The target is an endonuclease from Flavobacteriaceae, or possibly one domain of it: MKKSHVYFMTNKNNTVIYIGVTANLLKRVYEHKTKKYKSAFTSKYNCDKLVYFEEYSDITQAITREKQLKAGNRKKRKV

The starting binder is a nanobody, numbered sequentially along its chain: QVQLQESGGGLVQPGGSLRLSCIASGRTFSIFEIGWFRQVPGKERTFVSGINWSGGSTYYVNSVKGRFTISRDRAKNTVYLQMNSLKPEDTAVYYCAALTVRDRSIYWGQGTQVTVSS

Backbone model:
Amino acid sequence: MKKSHVYFMTNKNNTVIYIGVTANLLKRVYEHKTKKYKSAFTSKYNCDKLVYFEEYSDITQAITREKQLKAGNRKKRKV
Amino acid sequence: QVQLQESGGGLVQPGGSLRLSCIASGRTFSIFEIGWFRQVPGKERTFVSGINWSGGSTYYVNSVKGRFTISRDRAKNTVYLQMNSLKPEDTAVYYCAALTVRDRSIYWGQGTQVTVSS
């Protein structure tokens, strides 16, 4: 059974945070680090640094956690 | 700080097999996931296969499922990619890559050439 991860990417100054969910962390982190072009949020704001991740045995739990973090993160986006 | 060294590349005919090895050294206890990417000249590296170091969960890009098998031997700090039923489209430089838990960086090997040609 595949694990899922909620993960945080940030820019070099730690001023912009991206929160995502993936079942393949190595692949997804590489994609963020190399696809910083075009219209993607992480490409626009250079969020190519992985700073945190959490592991879940169930993707539904990871998605629920992502939503909780995004709700709280909206209050802290001015940082 | 993880160093990766690939081996096992070479020239094979279509339908043939190769086994790639990647030996990890340094702070290997920090490896979270390790696997293989490949690169064709003029293009970006693309994911091929990966394995979680402790849990052993495996991941494959669709084009290699059923043909490639990733495995690891934690006692030897080595990951393997068994490549069967090779096709000309599998021709690339294959890179070993490791994602670590502490510094959350991706470490790369030097690459090994795989050529599938008649």

All structures and outcomes here come from computation, and none has been measured in an experiment.

Q: Does F32→A, in the binder's CDR1, weaken or strengthen predicted binding?

A: It strengthens it, and this mutant becomes the baseline. F32 packs against target H5, L25 and F53, whereas alanine keeps only F53. The binder shifts, giving up some contacts through its R45 and R104, while its N52 gains a hydrogen bond to target E55 and its F47 reaches target N24. Removing the ring may allow a better overall fit.

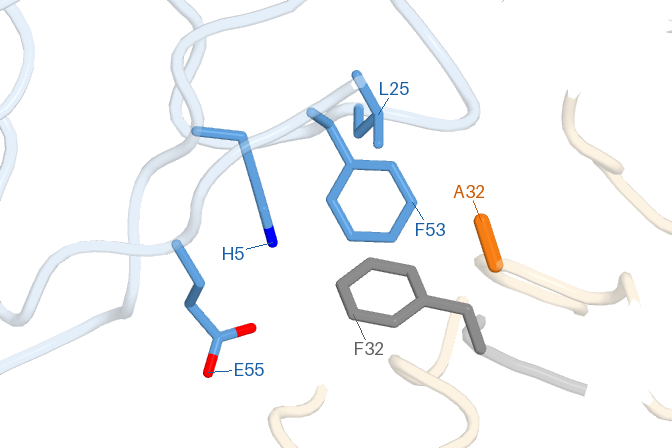
F32→A near target H5, L25, F53 and E55, with the old side chain gray, the new one orange and target residues blue. Here and below, any dashes link polar atoms that lie close in one sampled model; the description keeps to bonds found in a majority of the models.

Q: Should R104→L, in CDR3, be avoided?

A: Not necessarily; it is predicted to be neutral, and the baseline stays. The arginine forms a salt bridge with target D48 and packs on target K49 and K12, close to the like charge of K12. With leucine the pose moves, and the side chain lies on target L50, V51 and F53. Hydrophobic packing plausibly makes up for the lost polar contacts.

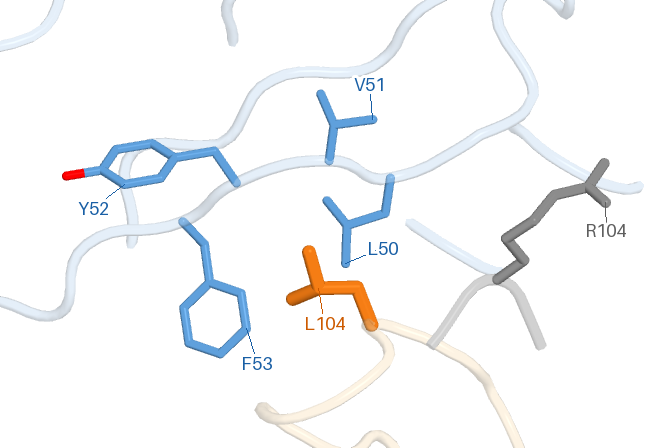
R104→L by target L50, V51, Y52 and F53, with the old binder laid onto the new pose.

Q: With S105→Q in CDR3, would the binder be expected to hold the target more firmly?

A: No, about as firmly as before, so the substitution is left out. Serine only grazes target K33, and glutamine finds no lasting partner. Contacts elsewhere come and go, but this side chain seems to contribute little.

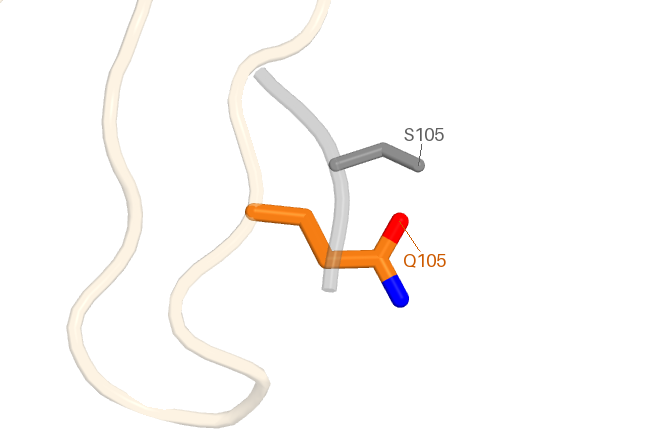
S105→Q, with the old binder laid onto the new pose and no target residue near enough to draw.

Q: Does I106→F, in CDR3, weaken or strengthen modelled binding?

A: Neither; it is steady, and isoleucine stays. I106 rests on Y30 and K33 of a target helix. Phenylalanine keeps both and adds target L26, though binder N52 loses its hydrogen bond to target E55. The site appears to accept a larger hydrophobic group without rewarding it.

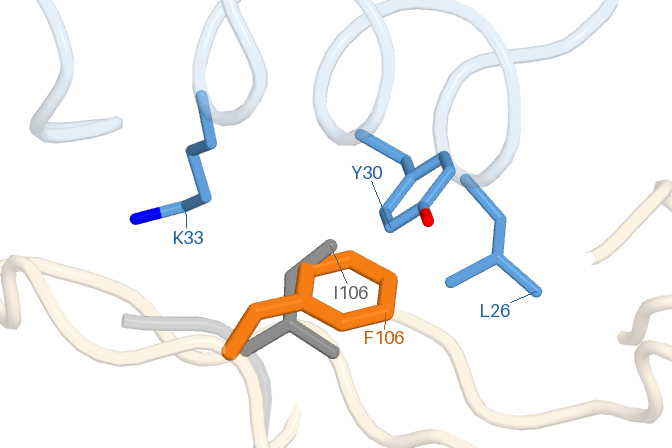
I106→F beside target L26, Y30 and K33.

Q: Should R104→I be avoided?

A: Yes, predicted binding drops, and the baseline is unchanged. The salt bridge to target D48 and the packing on K12 and K49 disappear, as do the backbone hydrogen bonds from binder positions 103 and 104 to target K33. Isoleucine merely brushes K33. Unlike leucine it finds no replacement surface, perhaps because branching next to the backbone restricts the loop.

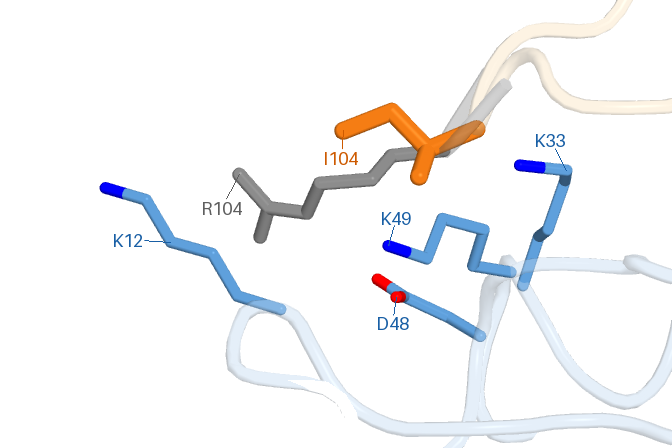
R104→I with target K12, K33, D48 and K49.

Q: With L99→E, R104→I and I106→V together in CDR3, would the modelled grip be firmer?

A: No, far weaker, and the mutant is discarded. No reliable pose emerges, so its contacts are unknown. In the baseline, L99 sits among target L25, L26, V29 and L50, an unfavorable place for a charge, and I106 covers target Y30 and K33. R104→I is already harmful alone, but the further loss cannot be assigned to either companion.

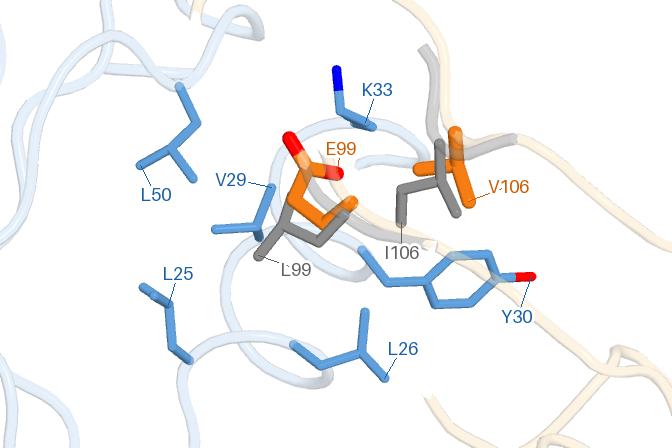
L99→E and I106→V near target L25, L26, V29, Y30, K33 and L50.

Q: Does I106→Q weaken or strengthen computed binding?

A: It weakens it, so isoleucine remains. Glutamine still touches target K33 but loses target Y30. Since isoleucine and phenylalanine both pack on that ring and fare alike, a hydrophobic partner for Y30 probably matters.

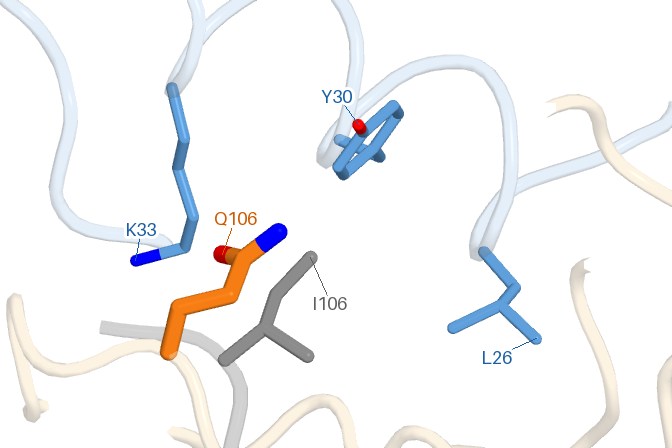
I106→Q next to target L26, Y30 and K33.

Q: Should L99→Y be avoided?

A: Yes, binding is predicted to fall, and leucine is kept. Tyrosine retains packing on target L26, V29 and L50, reaches K33, and hydrogen bonds to the backbone of L25 and L26. However, it no longer packs on L25, and binder V101 comes off target F53. The bulky ring may disturb a close hydrophobic fit by more than its hydrogen bonds repay.

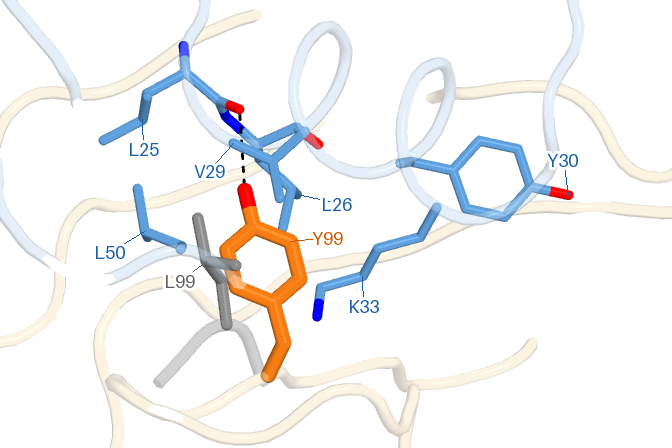
L99→Y among target L25, L26, V29, Y30, K33 and L50.

Q: With A32→Y in CDR1, plus N52→L and Y59→R in CDR2, would the binder be predicted to hold on more firmly?

A: Yes, more firmly, and all three pass into the new baseline. Where alanine touches only target F53, Y32 also packs on H5 and L25 and hydrogen bonds to H5 and E55. Binder position 52 trades its hydrogen bond to target E55 for packing on target K3 and H5. R59 keeps the tyrosine's contacts with target A23 and N24 and adds hydrogen bonds to the backbone of K3 and A23. Any of these could help, and the mutant does not separate them.

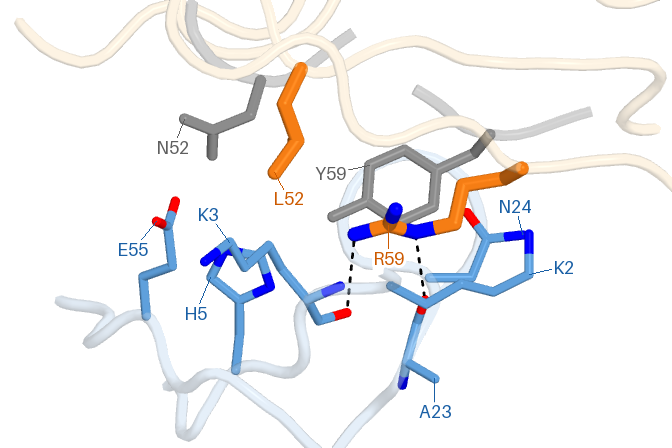
Y59→R and N52→L with target K2, K3, H5, A23, N24 and E55.

Q: Do Y32→L, A97→K and L99→F together weaken or strengthen predicted binding?

A: They weaken it greatly, and none is retained. The model cannot place this binder with confidence. Leucine cannot make Y32's hydrogen bonds to target H5 and E55. In CDR3, lysine brings a long, charged chain where A97 just meets target L26, and phenylalanine adds bulk where L99 packs on target L25 and L50. Crowding is plausible, but the cause is unresolved.

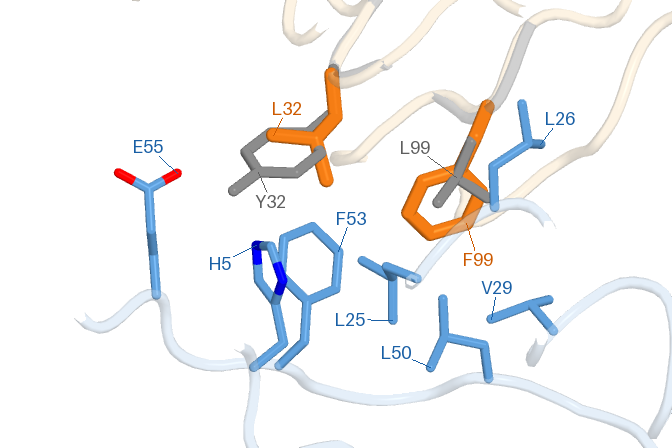
Y32→L and L99→F, laid onto the earlier design's pose, near target H5, L25, L26, L50, F53 and E55.

Q: Should the combination of S57→R and R59→F in CDR2 with R104→Q be avoided?

A: Yes, modelled binding drops, and the baseline stands. R57 keeps serine's hydrogen bond to the backbone of target K3, loses the one to M1, and packs against the like charge of K2. F59 still packs on target A23 and N24 but lacks arginine's hydrogen bonds. R104, which in this baseline lies along target L50, V51 and F53, gives way to a glutamine that misses F53 and bonds to the backbone of target Y52 instead of L50 and V51. Repulsion and lost contacts may both contribute.

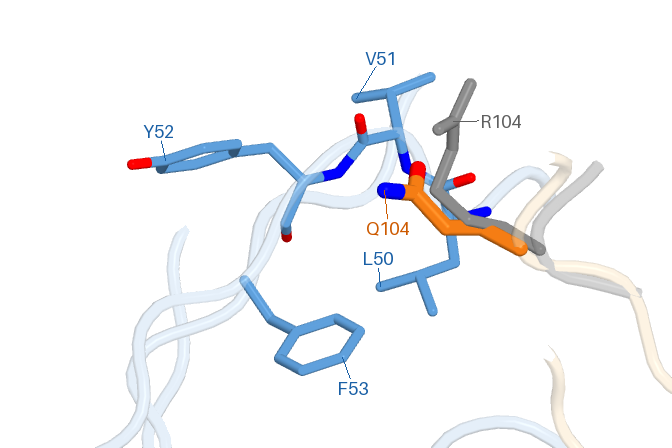
R104→Q beside target L50, V51, Y52 and F53.

Q: With R59→N alone, would the binder be expected to hold on more firmly?

A: No, about as firmly, so arginine stays. Asparagine keeps the hydrogen bond to the backbone of target A23 and the packing on N24. Both it and binder S57 lose their bonds to the backbone of target K3, which suggests those bonds are dispensable.

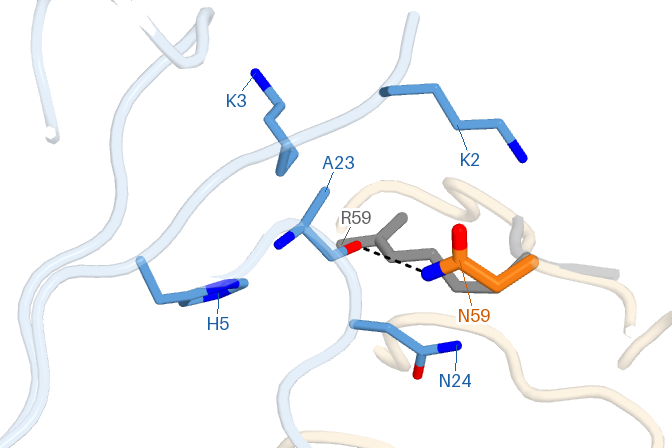
R59→N near target K2, K3, H5, A23 and N24.

Q: Does R59→Y, restoring the starting residue, weaken or strengthen predicted binding?

A: Neither; it holds steady, and the baseline keeps R59. Tyrosine packs on target K2, A23 and N24 and bonds to the backbone of K3, though not that of A23. Position 59 seems tolerant, and the earlier three-way gain probably owes little to its arginine.

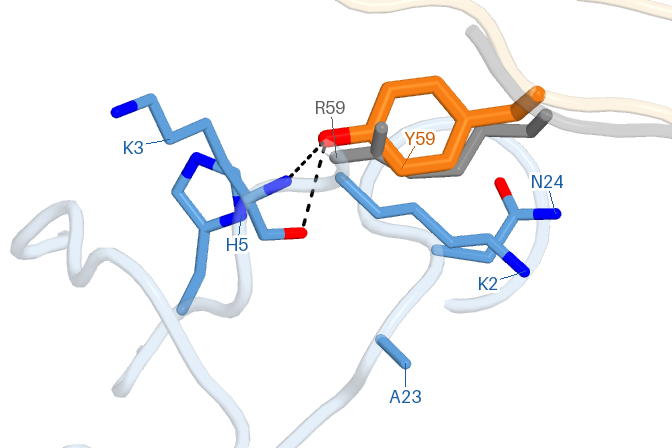
R59→Y near target K2, K3, H5, A23 and N24.

Q: Should L99→V be avoided?

A: Yes, computed binding declines, and the mutant is set aside. Leucine spans target L25 and L50, while the shorter valine reaches only L26. Binder R104 also loses its hold on target L50. With tyrosine worse too, the site appears to favor leucine's size and shape.

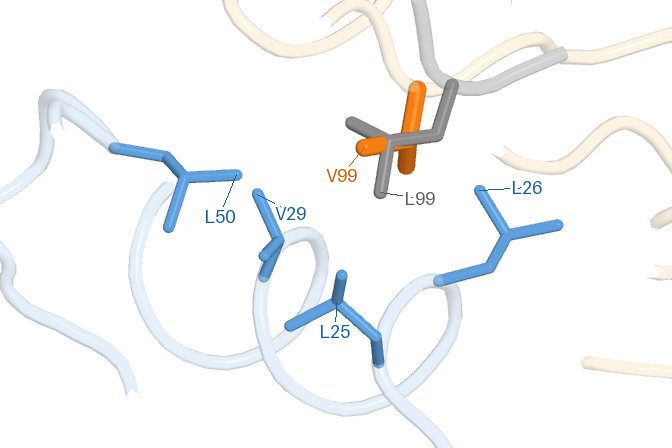
L99→V among target L25, L26, V29 and L50.

Q: With G35→S in CDR1, R59→F and I106→R, would the predicted hold be firmer?

A: No, much weaker, and nothing is carried forward. There is no trustworthy pose to inspect. In the baseline, G35 skims target L26, R59 meets target K3, A23 and N24, and I106 packs on target L26, V29 and Y30. A charge on that last, hydrophobic surface is a reasonable suspect given the glutamine result, but I106→R is not tested alone.

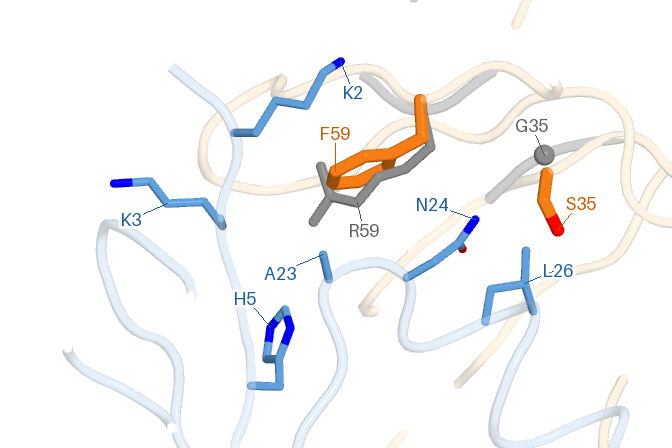
R59→F and G35→S, laid onto the earlier design's pose, with target K2, K3, H5, A23, N24 and L26.

Q: Does G35→D weaken or strengthen modelled binding?

A: Neither; it is about level, and glycine stays. Aspartate packs on target L26, which glycine hardly reaches, and binder A97 and L99 also come into contact with it. Binder S57 and R104 lose hydrogen bonds to the target backbone, so gains and losses may cancel.

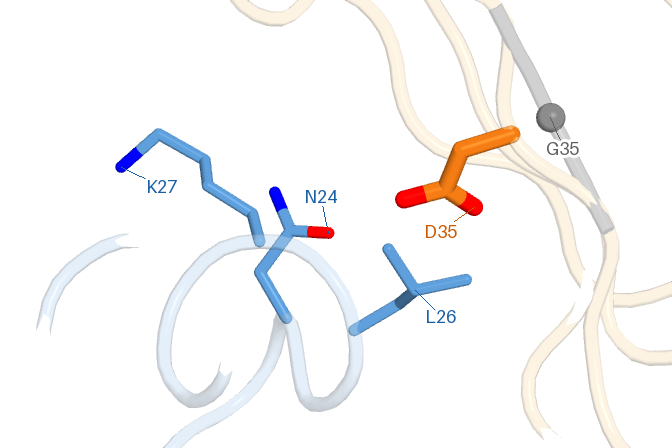
G35→D beside target N24, L26 and K27.

Q: Should Y32→D be avoided?

A: No, it boosts predicted binding and becomes the baseline. Aspartate gives up tyrosine's hydrogen bonds to target H5 and E55 and its packing on H5 and L25, keeping only F53. In CDR3, L99 gains target L26 and V29 and V101 gains target L50, while R104 lets go of L50 and V51. Aspartate's own contacts do not explain the gain. As with F32→A, a smaller residue may let the rest of the binder settle better.

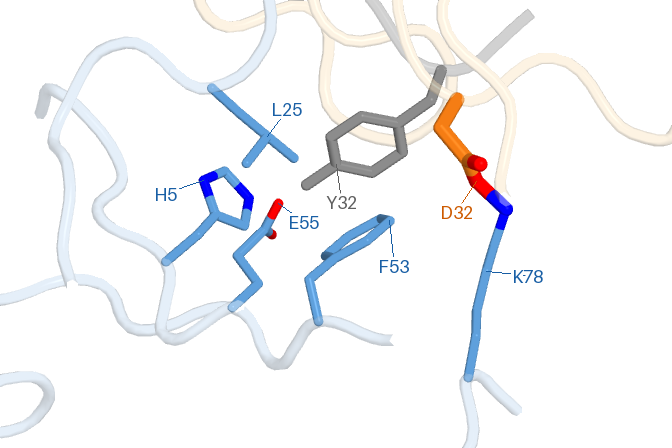
Y32→D with target H5, L25, F53, E55 and K78.

Q: With R104→K, would the binder be expected to hold the target more firmly?

A: No, less firmly, so arginine is kept. R104 now engages only through a backbone hydrogen bond to target K33, whereas lysine packs along target L50, V51, Y52 and F53. Yet binder L99 loses target V29 and L50, binder E33 loses its hydrogen bond to the backbone of target L26, and binder D32 comes close to the like charge of target E55. The local gain seems to be paid for at the center of the interface.

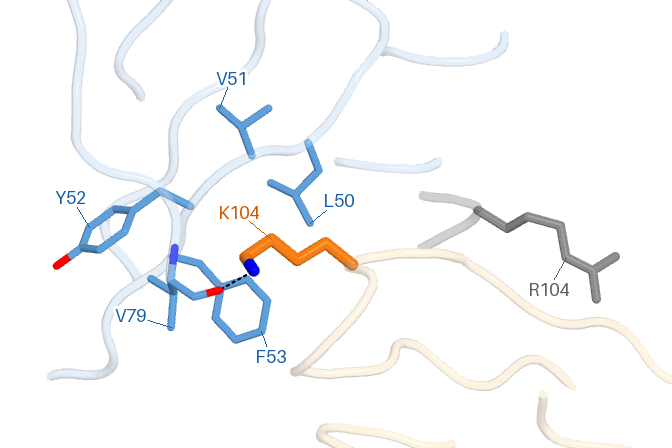
R104→K by target L50, V51, Y52, F53 and V79, with the old binder laid onto the new pose.

The best design overall carries F32→D, N52→L and Y59→R. It is predicted to bind far better than the starting nanobody, with moderate confidence in the modelled interface.

Its sequence is: QVQLQESGGGLVQPGGSLRLSCIASGRTFSIDEIGWFRQVPGKERTFVSGILWSGGSTRYVNSVKGRFTISRDRAKNTVYLQMNSLKPEDTAVYYCAALTVRDRSIYWGQGTQVTVSS

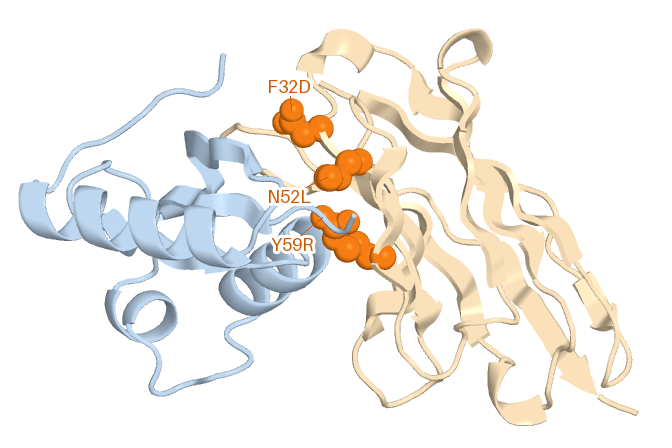
The whole final complex, with the target pale blue, the binder pale orange and side chains that differ from the start as orange spheres.

The predictions favor a binder that covers the target's hydrophobic surface, from helix residues L25, L26, V29 and Y30 to strand residues L50, V51 and F53. CDR3 carries much of this, with leucine at 99, valine at 101 and a hydrophobic residue such as isoleucine or phenylalanine at 106. Framework F37 and W108 add packing on target Y30, F47 meets target N24 and K27, and binder E33 hydrogen bonds to the backbone of target L26, though none of these four is varied here.

Around that core, the models prefer a small residue at binder position 32, where alanine and aspartate each beat the aromatic they replace. Leucine at 52 packs on target K3 and H5, but its benefit is never isolated. Position 59 accepts arginine, asparagine or tyrosine, and at 104 only leucine matches arginine among the residues tried.

The predictions argue against tyrosine or valine at 99, glutamine at 106, and isoleucine or lysine at 104. Charges at 97, 99 or 106 also look risky, though that evidence comes only from combined substitutions. Extra contacts at one residue count for little in these models when they come at the expense of the hydrophobic core.